User: What chemical problem does this site on an Actinomycetes peptidoglycan-binding domain-containing protein pose for a minibinder?

Target: MTALQRAILRCYSSTPAASRIRSSGGADGIYGDGTVWAVRWLQANRLGVSADGVYGPDTRAAMRWPDYWRDPSDGSIDFIDCYNPPF

Starting binder: MSLVELMKRLARDENGDREAKKSMLRSFERSLSADSEELPYVRAVLEALEFPPGEIISIRHKGYRFPVMSDGRIAVSQ

Backbone model:
């Protein structure tokens, strides 16, 4: 759950969804009313899926996620961009 | 077979479970010589499959981006 909240904060930072997560205590790992609201907002306004506030496979597939480069030489992980992979 | 070809096959396997894909990657790893340039990359893919859910770990190799999620979903893009 924290990863969903972090993704909203990182990849949808300028939206009301991210604002609601911030005002609800940030990426606290709790799927509370603030997270339900944020997910519903994204579903309706960015994702084009059913806006039910429920994080499911369709929502996961439509979202952009923080994409990290893993450097094989030293094992470091570096944020690259926000990305919607063709899963 | 190359790692690129293996990753493309794993990406097409929409129903393959995470453990089956890990087994194929470990088998590929074992087939490589100790100085293979692909060895660090196949290991990075295996590690990505152990990461916490909900994050994408991309391995970039030979001009491809291979997004990997720990639930076993793998994709290919350029």
């Amino acid at each position: 759950m924290t990863a969903l909240q972090r993704a909203i904060l990182r990849c949808y930072s300028s939206t009301p969804a991210a604002s609601r997560i911030r005002s609800s205590g940030g990426a606290d790992g709790i799927y509370g009313d603030g997270t339900v609201w944020a997910v519903r907002w994204l579903q309706a306004n960015r994702l084009g899926v059913s806006a039910d506030g429920v994080y499911g496979p369709d929502t996961r597939a439509a979202m952009r996620w923080p994409d990290y480069w893993r450097d094989p030489s030293d094992g470091s992980i570096d944020f690259i961009d926000c990305y919607n992979p063709p899963f | 077979m190359s790692l690129v070809e293996l990753m493309k096959r794993l990406a097409r396997d929409e129903n393959g479970d995470r453990e089956a894909k890990k087994s194929m990657l470990r088998s590929f790893e074992r087939s490589l010589s100790a100085d293979s340039e692909e060895l660090p990359y196949v290991r990075a893919v295996l590690e990505a499959l152990e990461f916490p859910p909900g994050e994408i770990i991309s391995i970039r190799h030979k001009g491809y981006r291979f997004p990997v999620m720990s639930d076993g979903r793998i994709a290919v893009s350029q």

Advisor: The binder must satisfy the backbone of an exposed target strand while accommodating aromatic and charged side chains. Its first strand pairs with target Y68 and R70, its other strands cover target Y83, P85 and F87, and its third helix meets target R70 and P72. All structures and outcomes here are computed predictions, not measurements.

User: What does S to A at position 58 do?

Advisor: The variant ranks far worse. In the first strand, binder S58 pairs with the target backbone and hydrogen-bonds to target D67. Alanine yields no reliable pose, suggesting that the hydroxyl helps anchor the strand.

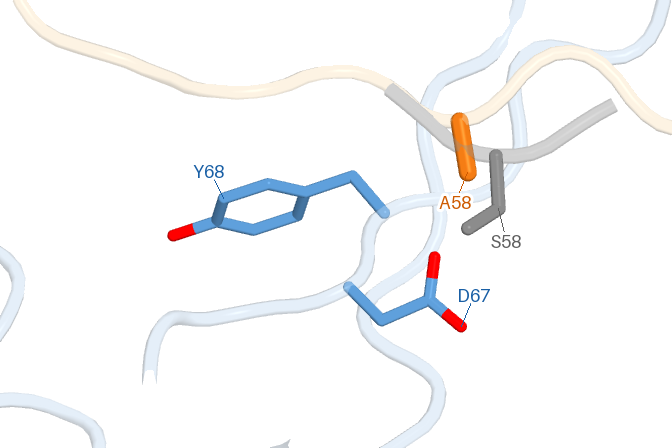
S to A at position 58 near target D67 and Y68, with the old side chain gray, the new orange and target residues blue. These views use one predicted model apiece and draw its polar contacts as dashes; only those that persist from model to model count as bonds in the text.

User: And P to D at position 53?

Advisor: The edit is predicted to be neutral and is not kept. This loop proline grazes target A3, and aspartate only brushes target A3 and R6.

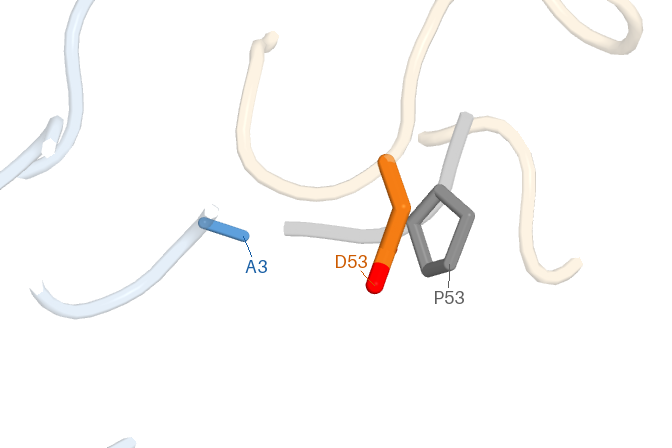
P to D at position 53 near target A3.

User: What about F to Y at position 51 with P to F at position 67?

Advisor: The modelled interface improves, making this the incumbent. Loop residue 51 still rests on target I77, while second-strand residue 67 keeps target Y83 and trades target P85 for F87. Aromatic packing may help, but neither edit is isolated.

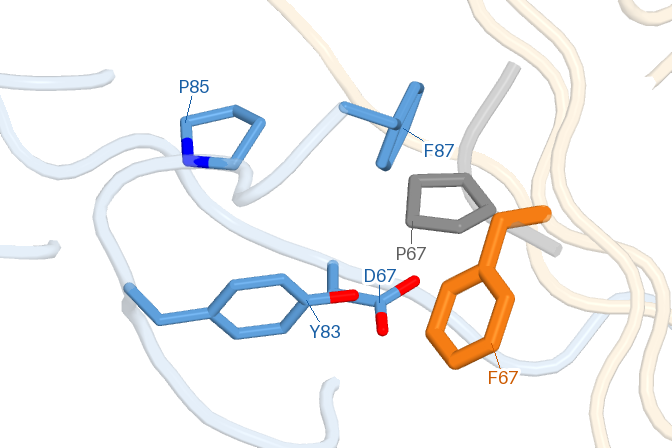
P to F at position 67 near target Y83, P85 and F87.

User: Then F to L at position 67?

Advisor: Predicted affinity rises, and leucine is carried forward. It meets the same target rings, Y83 and F87, so a smaller hydrophobic group may simply fit them better.

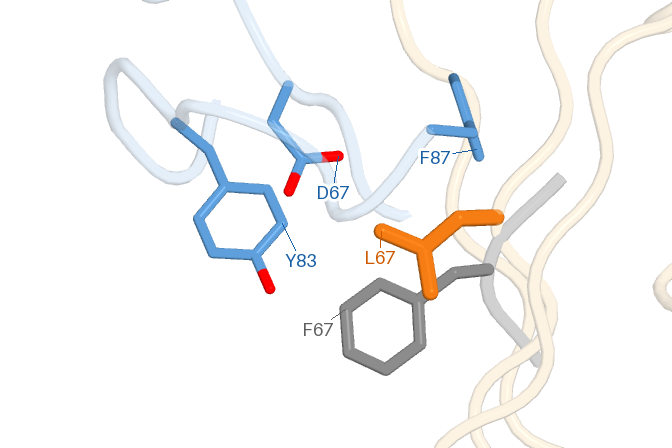
F to L at position 67 near target Y83 and F87.

User: How does I to Y at position 59 fare?

Advisor: It gives a far poorer predicted binder. Either first-strand residue lies against target R70 and P72, but binder Y51 loses target I77, perhaps because the bulky ring displaces its neighbours.

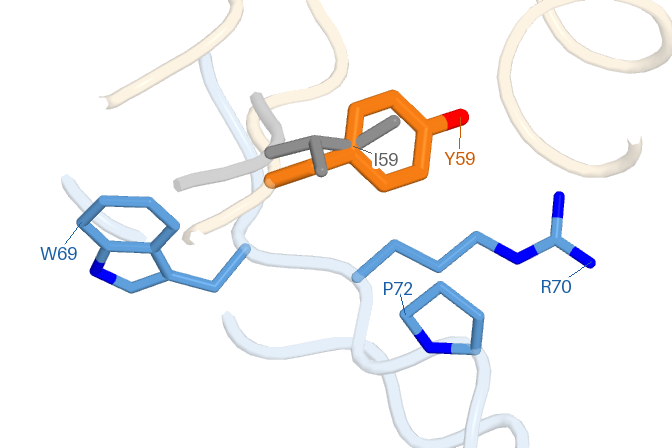
I to Y at position 59 near target R70 and P72.

User: And E to K at position 47?

Advisor: This ranks worse. Binder E47, in the third helix, forms a salt bridge with target R70. Lysine puts a positive charge there, probably turning attraction into repulsion.

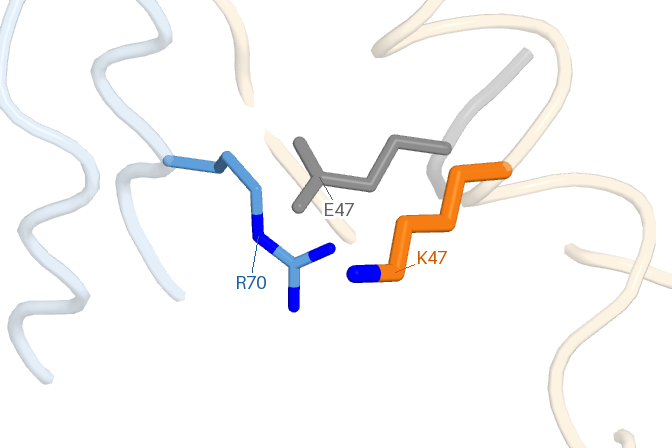
E to K at position 47 near target R70.

User: What of G to F at position 54 with S to L at position 58?

Advisor: The pair is predicted to be strongly deleterious, with no dependable pose. Binder loop residue G54 skims target A3, W65 and P66, and binder S58 hydrogen-bonds to target D67. Added bulk, the missing hydroxyl or both could be responsible.

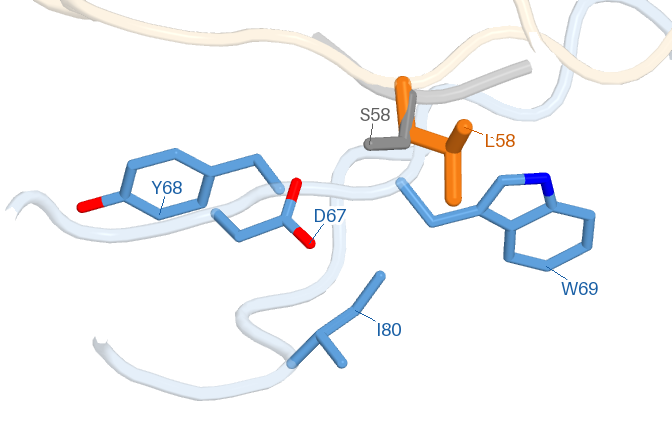
S to L at position 58 near target D67, Y68 and W69.

User: What happens with I to T at position 56?

Advisor: Predicted affinity falls sharply. This first-strand isoleucine nestles among target W65, D67, Y83 and P85. Threonine keeps the backbone hydrogen bonds but packs against only target D67, probably being too small and polar for the patch.

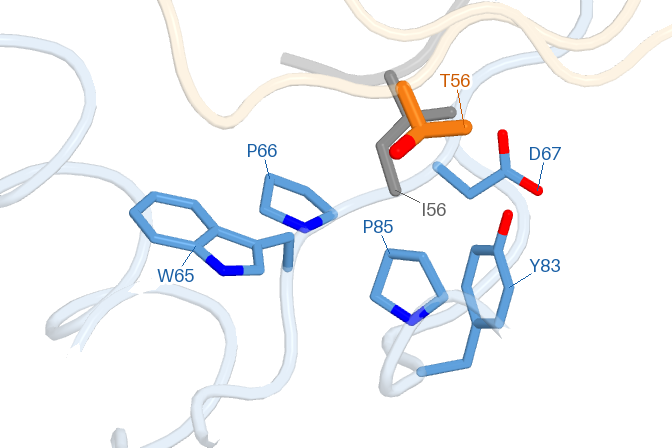
I to T at position 56 near target W65, D67, Y83 and P85.

User: And I to V at position 56?

Advisor: The variant ranks worse. Valine retains the backbone pairing and target D67 and P85, but loses target W65 and Y83. The penalty is milder than with the similarly sized threonine, suggesting that both reach and hydrophobicity matter.

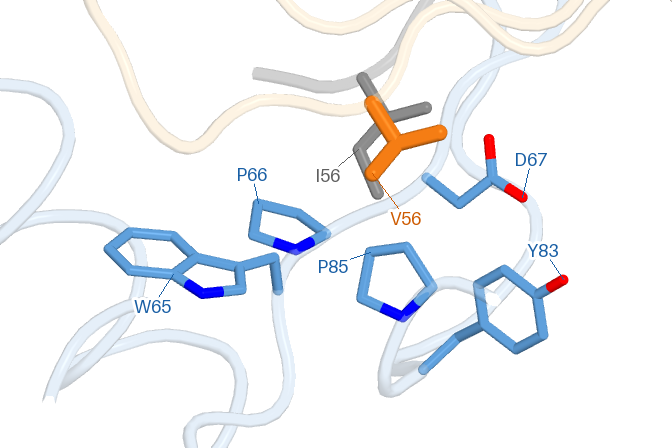
I to V at position 56 near target W65, D67, Y83 and P85.

User: How about E to N at position 47?

Advisor: The modelled interface deteriorates. Asparagine gives up the salt bridge to target R70 and finds no lasting partner. Avoiding repulsion is apparently not enough, and the negative charge itself seems useful.

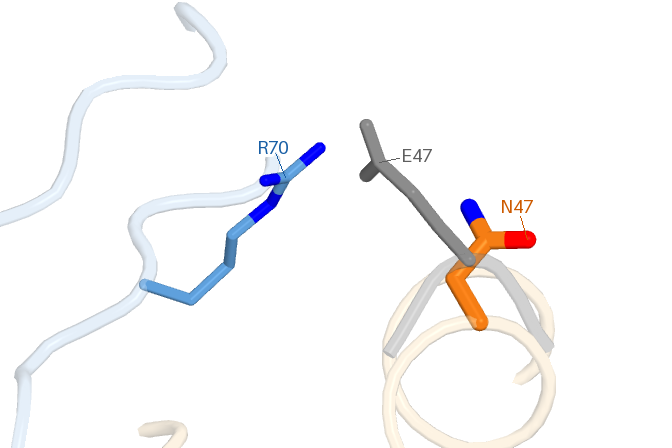
E to N at position 47 near target R70.

User: What about R to L at position 60 with R to F at position 73?

Advisor: Together they rank far worse. First-strand residue 60 largely loses its contact with target W69. In the third strand, binder F73 removes a like-charge pairing with target R60 and touches target P85 and F87, but forfeits a hydrogen bond to the latter's backbone. Either edit could carry the cost.

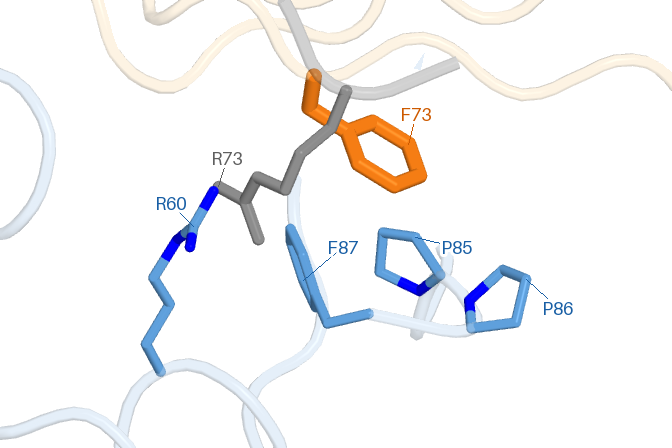
R to F at position 73 near target R60, P85 and F87.

User: And R to E at position 60?

Advisor: Predicted affinity falls. Both side chains lie against target W69, so the direct contact does not explain it, although elsewhere binder I56 loses target W65.

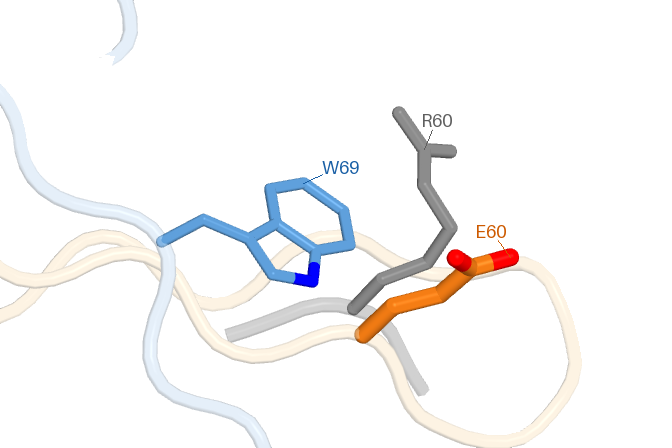
R to E at position 60 near target W69.

User: What does P to D at position 53 do in the present incumbent?

Advisor: It is predicted to be beneficial and is kept. Aspartate settles against target A3, where proline only grazes target A3 and R6. The same edit is neutral in the starting design, so its value may depend on the surrounding sequence.

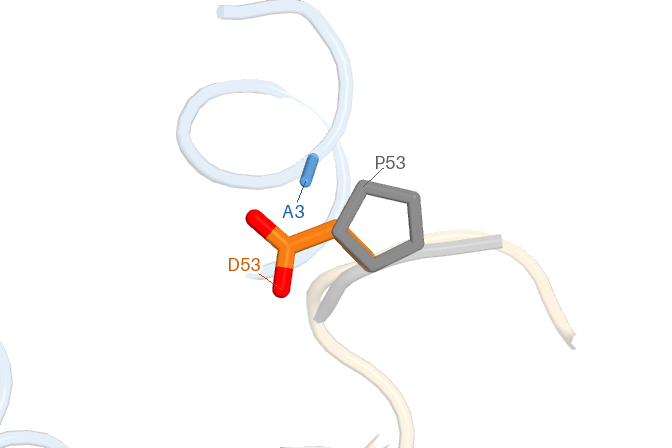
P to D at position 53 near target A3.

User: And S to I at position 77?

Advisor: This ranks better and becomes the incumbent. The third-strand serine has no persistent target contact at this stage, while isoleucine lightly touches target Y83 and P86. A nonpolar group may suit those rings, though such faint contact explains little.

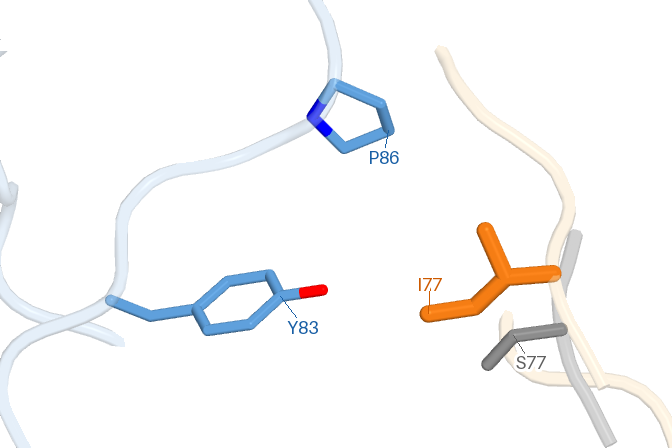
S to I at position 77 near target Y83 and P86.

User: How does D to E at position 53 compare?

Advisor: Predicted affinity is essentially unchanged, so aspartate stays. Glutamate loses the contact with target A3 but preserves a backbone hydrogen bond to target R6, which need not depend on side-chain length.

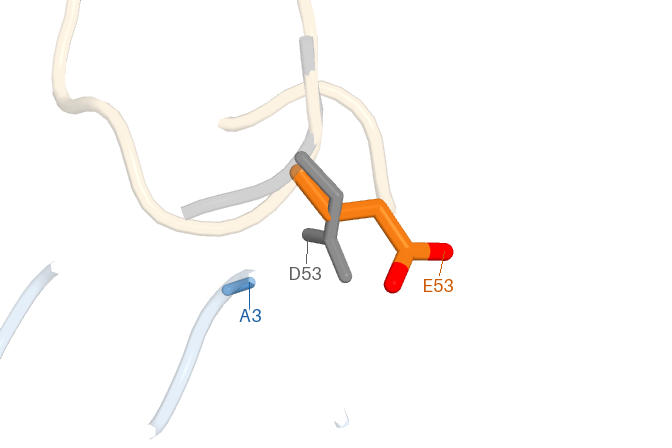
D to E at position 53 near target A3.

User: What about I to M at position 56 with L to F at position 67?

Advisor: The result is a much poorer predicted binder, lacking a trustworthy pose. Binder I56 and L67 both touch target Y83 in the incumbent, so reshaping both may upset shared packing. Phenylalanine already ranks below leucine at 67, and methionine's own effect is unknown.

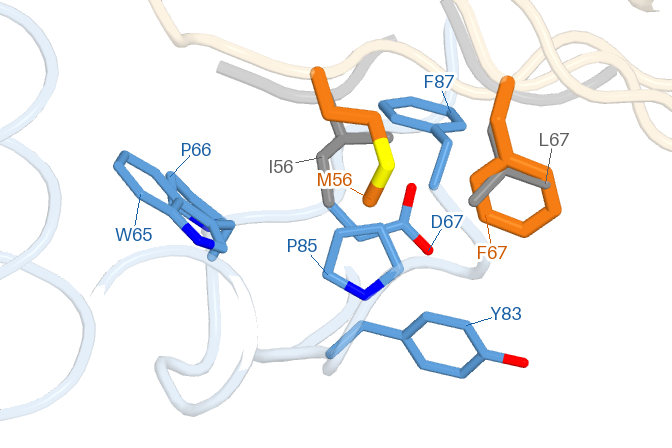
I to M at position 56 and L to F at position 67 near target W65, Y83 and F87.

User: And G to Y at position 54?

Advisor: The modelled interface deteriorates greatly. Glycine skims target A3, W65 and P66, whereas tyrosine reaches target Y68 and I77. Binder Y51, D53 and E55 lose their packing on target I77, A3 and Y68 respectively, suggesting that the loop rearranges to make room.

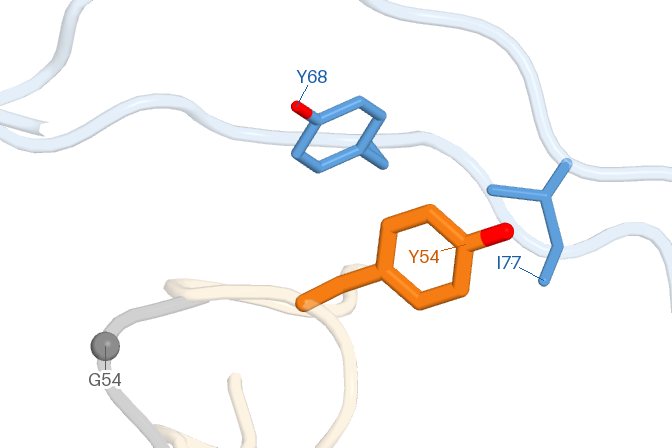
G to Y at position 54 near target Y68 and I77, with the old binder laid onto the new pose.

User: Which design is best overall?

Advisor: The incumbent, which carries binder Y51, D53, L67 and I77, ranks far better than the start and has a confidently predicted interface.

Final binder: MSLVELMKRLARDENGDREAKKSMLRSFERSLSADSEELPYVRAVLEALEYPDGEIISIRHKGYRFLVMSDGRIAVIQ

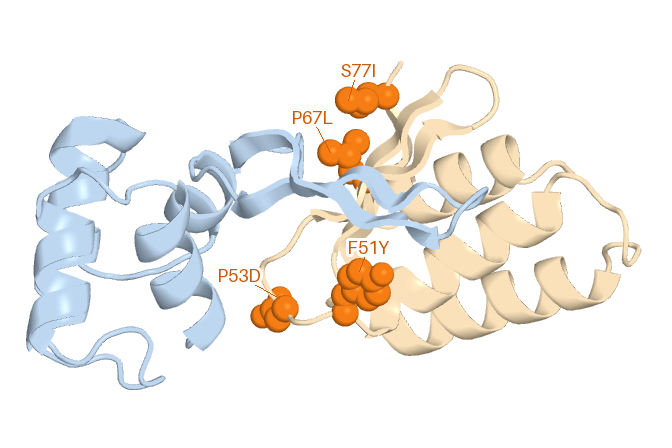
The final complex, with the target pale blue, the binder pale orange and side chains that differ from the start as orange spheres.

User: What does this target want from a binder?

Advisor: The predictions favor a strand paired with the backbone of target P66, Y68 and R70. Along it, they prefer isoleucine at binder position 56 to reach target W65 and Y83, serine at 58 to hydrogen-bond with target D67, isoleucine over tyrosine at 59, and arginine over glutamate at 60.

Around that strand, they favor an acid at binder position 47 facing target R70, and leucine at 67 against target Y83 and F87. At the binder's edges, an acidic residue at 53 and isoleucine at 77 are predicted to help, while tyrosine at 51 has no separate evidence.

The changes to avoid in the binder are aromatic bulk at 54 or 59, a shorter or polar side chain at 56, and loss of the hydroxyl at 58 or the negative charge at 47.